# Binding the N-terminal helix of a Roadblock/LAMTOR2 domain

This site on a Roadblock/LAMTOR2 domain-containing protein poses a problem of mixed chemistry. Its N-terminal tail and helix interleave hydrophobic side chains with asparagines, a histidine and an arginine. A binder has to cover the former without leaving the latter buried and short of hydrogen-bond partners.

Target sequence: MLNHNWRLILTENISELTNLLRKLEADNSDVQGSAIVSVQGLPICSALSKNVNDGIVSAMSAAILSVSERAVQELARGELKRILIEGVEGLIILSQAGNNAILATLTKPNPSLGMVFLNIANVSEQIADLLD

Starting antibody Fv: VH: EVQLVQSGAEVKKPGSSVKVSCKASGGTSVYYALSWVRQAPGQGLEWMGAILPILGIKNYAQKFQGRVTITADESTSTAYMELSSLRSEDTAVYYCARAELEDPEFEYWGQGTLVTVSS VL: NFMLTQPHSVSESPGKTVTISCTRSSGSISDTWVQWYQQRPGSAPTTVIYENNKRPSGVPDRFSGSIDSSSNSASLTISGLKTEDEADYYCQSEEDNEPIEVFGGGTKLTVL

Predicted complex (target, then binder):
Amino acid sequence: MLNHNWRLILTENISELTNLLRKLEADNSDVQGSAIVSVQGLPICSALSKNVNDGIVSAMSAAILSVSERAVQELARGELKRILIEGVEGLIILSQAGNNAILATLTKPNPSLGMVFLNIANVSEQIADLLD
Amino acid sequence: EVQLVQSGAEVKKPGSSVKVSCKASGGTSVYYALSWVRQAPGQGLEWMGAILPILGIKNYAQKFQGRVTITADESTSTAYMELSSLRSEDTAVYYCARAELEDPEFEYWGQGTLVTVSS
Amino acid sequence: NFMLTQPHSVSESPGKTVTISCTRSSGSISDTWVQWYQQRPGSAPTTVIYENNKRPSGVPDRFSGSIDSSSNSASLTISGLKTEDEADYYCQSEEDNEPIEVFGGGTKLTVL
């Protein structure tokens, strides 16, 4: 069942997803990188520095999202909106991008959160449109 | 190493529907296509349709258009094929097959699911 | 919409060479890839040739595939025939611009 046409379809759509990540960085100077990962913890595509392991990012993002969904449910906080992890060298923001994907965004320290969240929401919706 | 395990054999009446599952284990990539292929007793292989689960894109053989629905649930690594308006001619073994799009040498087949349509 | 036509059966003696043909009715056989599958009774098919002429790991090099554009056909050739090669063989290809797959009718190989 090897299928040349499936590979062509995949290549075109993954290129579009990658362009969404590049636009997120281009439109927001506080964004240093981003990745799209599956909810099962497998990489989809990324715009990260060469020193970052996509597999580790994917597995960590899925695990953290799973625990965070449980936490908001147990503490009656509604549906999970986003997860913000603050490190000394910047933020890691995890957000749902539809039912099947997670958008991971890396920022510098002390970003303009209003603009970052707006841009993340816009990109997450476009990812959902492609992957749902 | 990917393994595909299908749901068990089914006996159905004409006019009803059947839904066969295909669960994958050991997958390390989202870049795969999954096809459904059937084989009537003593007959050849017949492609029914396929899905590219990462994008949710489906294609069906013209013969089955309108009767077949192929879906995938990535959270459980399970694909489904539902065939409606069953007839005795739909008696067959139904296979799922998975092609790794980044490693074209690798293709995996389920064990097959016998569906018998009889009154 | 196209068909792949195979002979219904072929037979040959152990140690000899057999060729199974697969002729495409419309569109060019050269514009897409051809796969070949072996199926033993009671078992799922297994791939013996992919992308016209490549062998998966574990398939003996006595299995080979080829394409002939002038006859619009593909061929599976099995040299040094063994009794375990007795099986049904299917060619498979796809539509030119869509992920729609077509199997040949199948060929029963008997090793006498």

All structures and outcomes here are computed predictions, not measurements. Numbering is sequential along each chain. Binder residues carry the prefix VH or VL, and unprefixed residues belong to the target. Each step is compared with the working design, the best variant so far.

## Step 1: VH V30L and VH L101G

VH V30 rests on L42, while VH L101, in CDR-H3, lies against W6 and R7 and hydrogen-bonds to R7 through its backbone. The prediction flags a possible loss of affinity, so the pair is dropped.

VH L30 still meets L42, but the glycine holds no lasting contact and the binder shifts. Losing the CDR-H3 side chain is the likelier cause, though it is not tested alone.

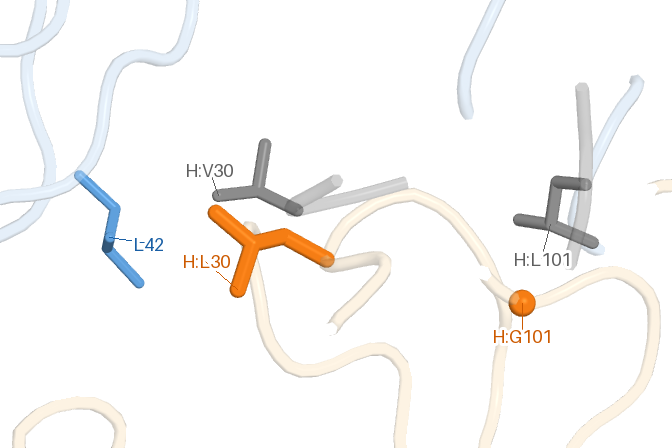
VH L101G and VH V30L with target L42, the old binder laid onto the new pose; old side chains are gray, new ones orange and target residues blue. Only one of the repeated predictions is pictured each time, with dashes for its possible hydrogen bonds; a bond that most other predictions lack is treated as absent in the text.

## Step 2: VH S35D and VH E107Q

Both original residues touch M1, and VH E107 also hydrogen-bonds to its backbone. Owing to these changes, the modelled complex weakens greatly, and neither is kept.

No reliable pose emerges. Burying an acid beside the methionine side chain may be costly, but the two effects cannot be separated.

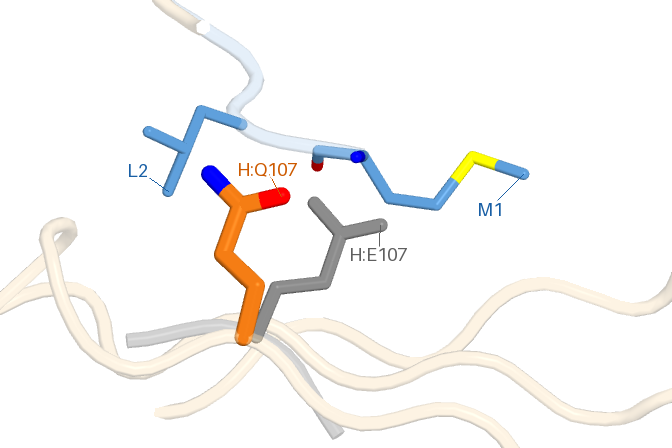
VH E107Q near M1 and L2, the variant laid onto the earlier pose.

## Step 3: VH G27Y and VH I51F

VH G27 only grazes L42, as VH I51 does W6. With both replaced, the binder is expected to bind far less tightly, so the working design stands.

Neither ring adds a firm contact, and the binder moves, losing the VH E74 backbone bond to Q40. The extra bulk may distort the loops.

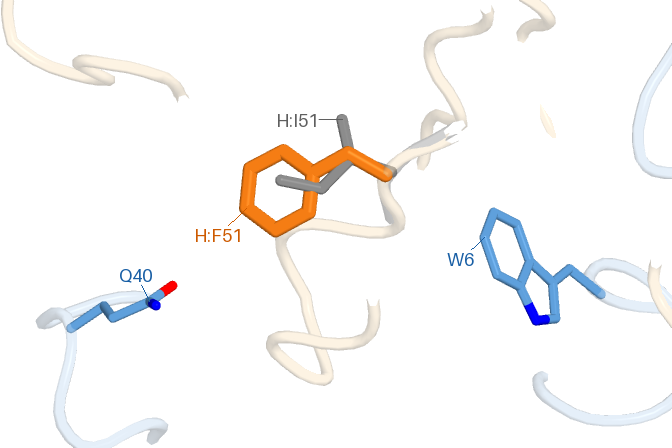
VH I51F with W6 and Q40, the old binder laid onto the new pose.

## Step 4: VH S35F and VL E94R

VH S35 touches M1, while VL E94, in CDR-L3, lies against N3 and H4 and hydrogen-bonds to N5 and the H4 backbone. With this pair in place, predicted binding is worse, and it is set aside.

In a shifted pose, VH F35 meets L2, and VL R94 keeps only N5. Crowding, charge reversal or both could be responsible.

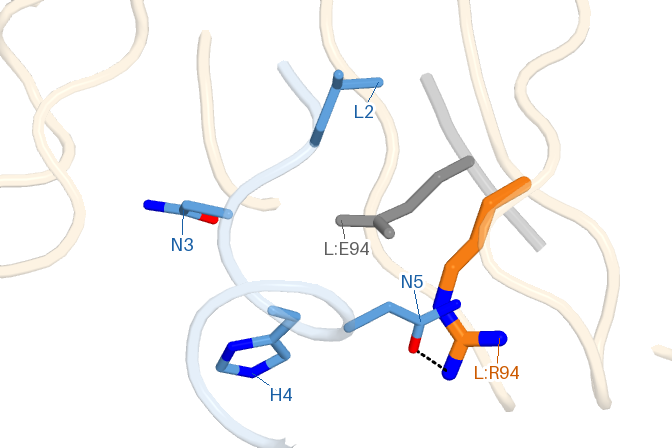
VL E94R with L2, N3, H4 and N5.

## Step 5: VH E107N

VH E107, in CDR-H3, touches M1 and bonds to its backbone. Against the working design, predicted binding is a tie, so glutamate stays.

The shorter asparagine makes no persistent contact, suggesting that this link to M1 contributes little.

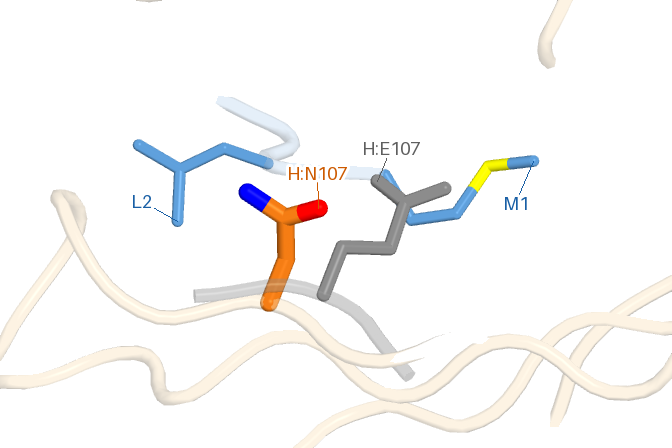
VH E107N beside M1 and L2.

## Step 6: VH L52V and VL E94D

VH L52, in CDR-H2, leans on W6, and VL E94 engages N3, H4 and N5. Shortening both is expected to leave binding as it is, and neither change is adopted.

Valine still reaches W6, and aspartate hydrogen-bonds to N3. Each preserves its position's chemistry, which may explain the tolerance.

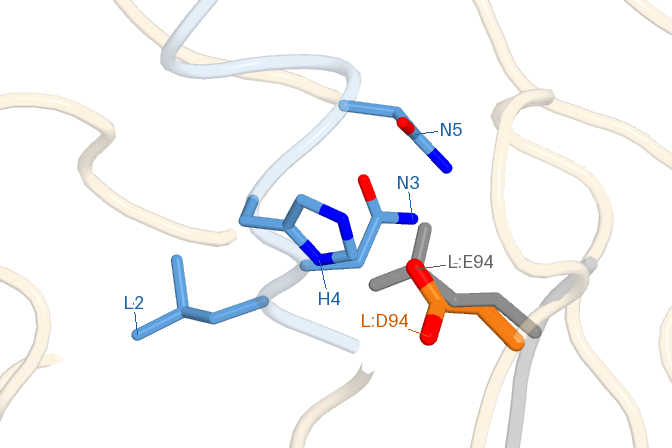
VL E94D with L2, N3, H4 and N5.

## Step 7: VL E101D

VL E101, in CDR-L3, sits against M1. The prediction flags a possible affinity gain, and the change enters the working design.

Aspartate keeps the M1 contact and adds a hydrogen bond to N3. The shorter side chain probably places its carboxylate better for that amide.

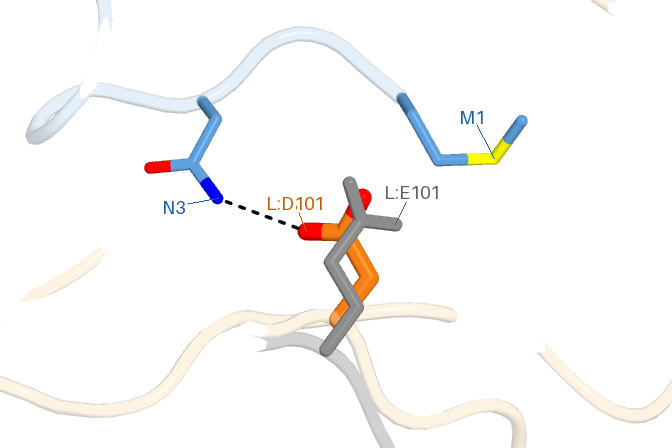
VL E101D with M1 and N3.

## Step 8: VH L101Y

VH L101 now touches W6, R7 and L10, with its backbone bonded to R7. Owing to the tyrosine, the modelled complex strengthens greatly, and the change is carried forward.

VH Y101 spans L2, R7, L10, T11 and I14, keeps the backbone bond and hydrogen-bonds to T11. A broad ring with a polar tip seems well matched to a hydrophobic helix face bearing a threonine.

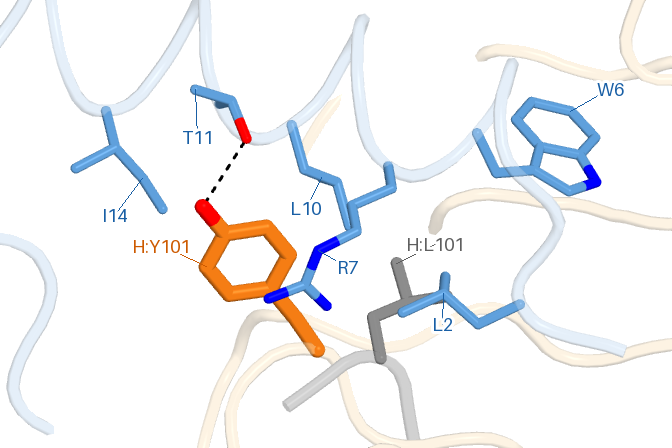
VH L101Y with L2, W6, R7, L10, T11 and I14.

## Step 9: VL E94D and VL E95Y

VL E94 contacts N3 through N5, and VL E95 bonds to N5 through its backbone. With both changes, the binder is expected to bind about as tightly, so the glutamates remain.

VL D94 retains N3 and the H4 backbone. VL Y95 keeps the bond to N5, presumably because a backbone interaction depends little on the side chain.

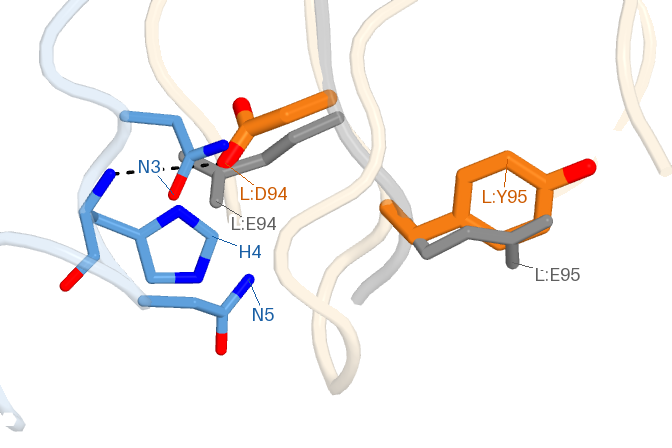
VL E94D and VL E95Y with N3, H4 and N5.

## Step 10: VH Y101F

VH Y101 lies along the helix and hydrogen-bonds to T11. With phenylalanine in place, predicted binding is worse, so tyrosine stays.

The ring touches L2, W6, R7 and L10 but loses T11 and I14. Only the hydroxyl is removed, so it probably anchors the ring at T11.

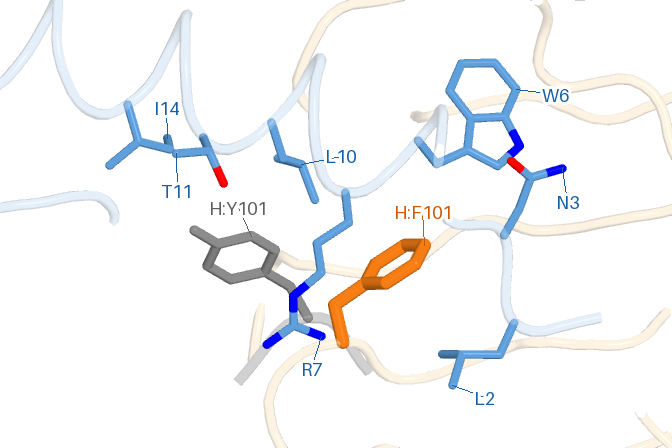
VH Y101F with L2, N3, W6, R7, L10, T11 and I14.

## Step 11: VH L52N

VH L52 nestles among W6, I9 and L10. In predicted binding, the working design holds a large advantage and is retained.

The variant cannot be placed with confidence. Asparagine is close to leucine in size, so polarity within a hydrophobic patch is the likely problem.

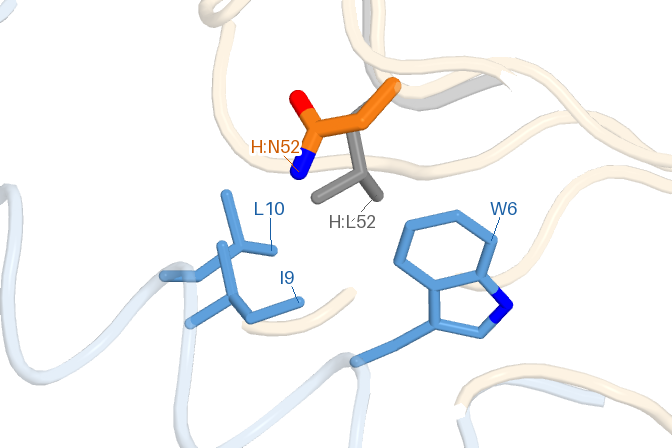
VH L52N with W6, I9 and L10, the variant laid onto the earlier pose.

## Step 12: VH I54R

VH I54, in CDR-H2, rests on L131 of the C-terminal helix. Arginine is expected to weaken binding sharply and is not kept.

It merely brushes S38, I44, N100 and L131. A flexible, charged side chain seems a poor substitute for compact hydrophobic packing.

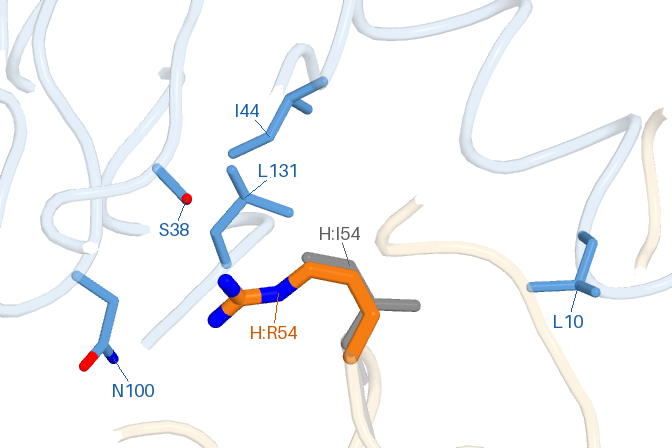
VH I54R with L10, S38, I44, N100 and L131.

## Step 13: VH Y31N

VH Y31, in CDR-H1, touches I14 and I44 and bonds to the I44 backbone. The prediction suggests little effect on affinity, and the working design is unchanged.

Asparagine keeps only I14. The contacts do not explain why losing I44 costs so little.

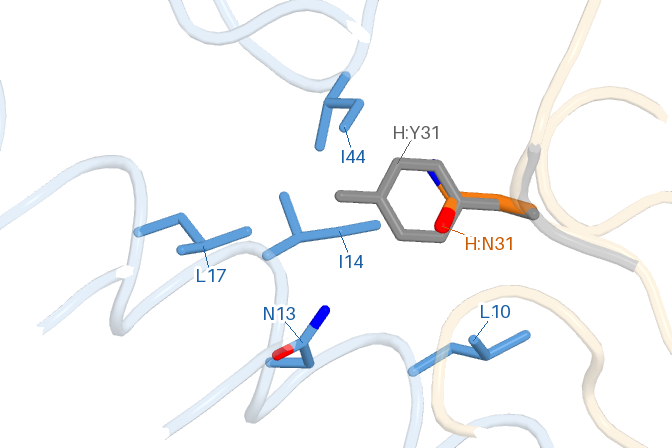
VH Y31N with L10, N13, I14, L17 and I44.

## Step 14: VH L52F and VL D101Y

VH L52 contacts W6, I9 and L10, while VL D101 touches M1 and bonds to N3. Owing to this pair, the modelled complex weakens severely, and both are discarded.

There is no dependable pose to inspect. Either ring may be too large for its space, and the carboxylate that served N3 is gone.

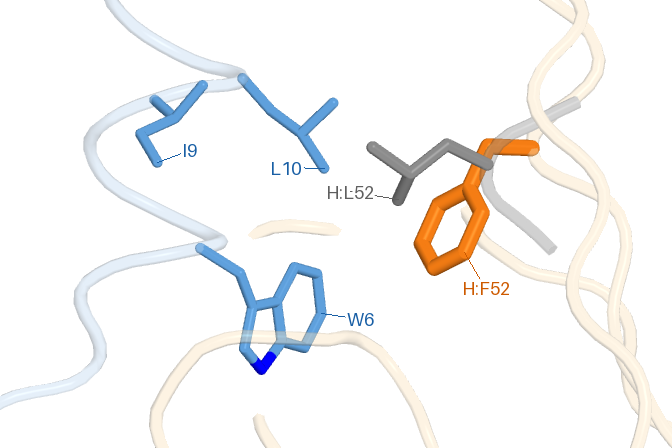
VH L52F with W6, I9 and L10.

## Step 15: VH Y101F and VH E107D

VH Y101 covers the helix and bonds to T11, and VH E107 holds M1. With both changes, the binder is expected to bind less tightly, so neither is kept.

Aspartate bonds to the L2 backbone, while phenylalanine again loses T11 and I14. Step 10 suggests that the missing hydroxyl could account for the decline.

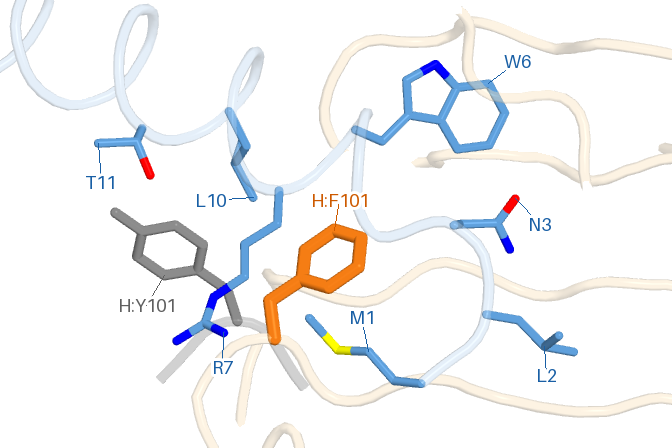
VH Y101F with M1, L2, N3, W6, R7, L10 and T11.

## Step 16: VH A33V and VH L55F

VH A33, in CDR-H1, scarcely reaches M1, L2 and W6, and VH L55, in CDR-H2, touches N13. With this pair in place, predicted binding is better, and both join the working design.

Valine settles against L2 and W6, while phenylalanine keeps N13 and extends to L17 and L131. Both appear to fill hydrophobic space, and neither can be credited alone.

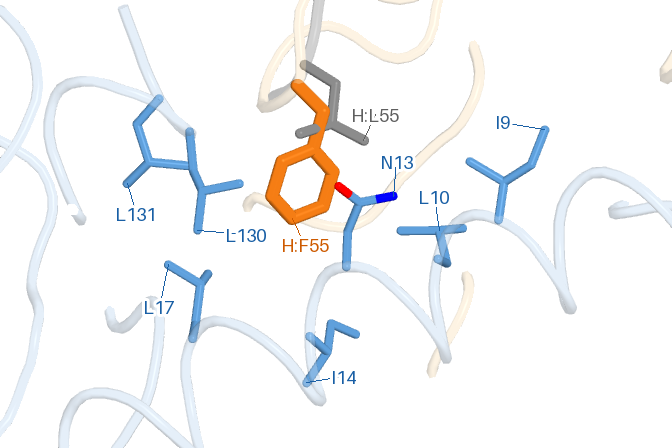
VH L55F with I9, L10, N13, I14, L17, L130 and L131.

## Step 17: VH A99N

VH A99, in CDR-H3, sits against M1 and L2. The variant ties with the working design in predicted binding, so alanine stays.

Asparagine adds a hydrogen bond to the M1 backbone, but VL D101 loses its bond to N3. Gain and loss may cancel.

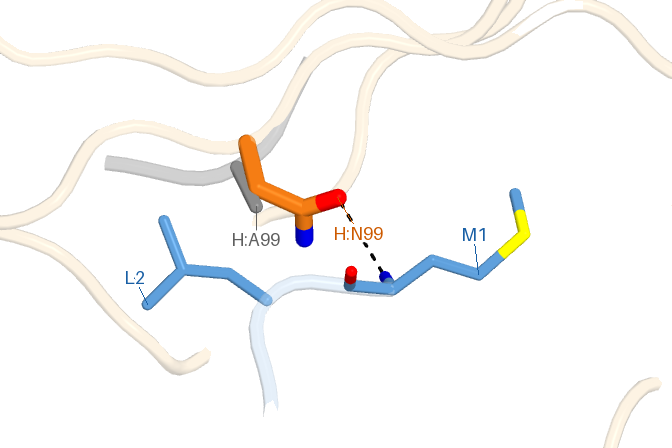
VH A99N with M1 and L2.

## What this target wants from a binder

The best design combines VL E101D with VH A33V, VH L55F and VH L101Y. Its interface is confidently modelled, and its predicted binding is far better than the starting design's.

Final sequence: VH: EVQLVQSGAEVKKPGSSVKVSCKASGGTSVYYVLSWVRQAPGQGLEWMGAILPIFGIKNYAQKFQGRVTITADESTSTAYMELSSLRSEDTAVYYCARAEYEDPEFEYWGQGTLVTVSS VL: NFMLTQPHSVSESPGKTVTISCTRSSGSISDTWVQWYQQRPGSAPTTVIYENNKRPSGVPDRFSGSIDSSSNSASLTISGLKTEDEADYYCQSEEDNEPIDVFGGGTKLTVL

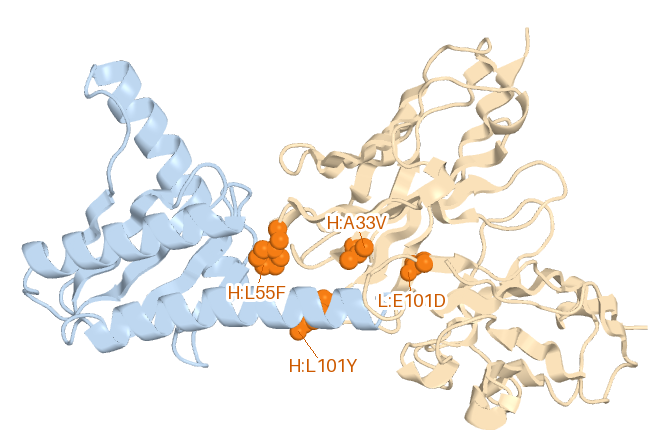
The final complex, with the target pale blue, the binder pale orange and side chains that differ from the start as orange spheres.

Along the helix, the predictions favor tyrosine at VH 101, with its ring against R7, L10 and I14 and its hydroxyl at T11. They favor aliphatic side chains at VH 52, against W6 and L10, and at VH 54, against I44 and L131. Valine at VH 33 and phenylalanine at VH 55, taken together, extend this hydrophobic cover.

At the polar stretch from N3 to N5, they favor aspartate at VL 101 and accept either acid at VL 94. VH 31, VH 99 and VH 107 each tolerate asparagine.

They argue against asparagine at VH 52, arginine at VH 54 and removal of the VH 101 hydroxyl. On the less direct evidence of paired changes, they also discourage glycine at VH 101, aspartate at VH 35, arginine at VL 94, and aromatic rings at VH 27, VH 35, VH 51, VH 52 or VL 101.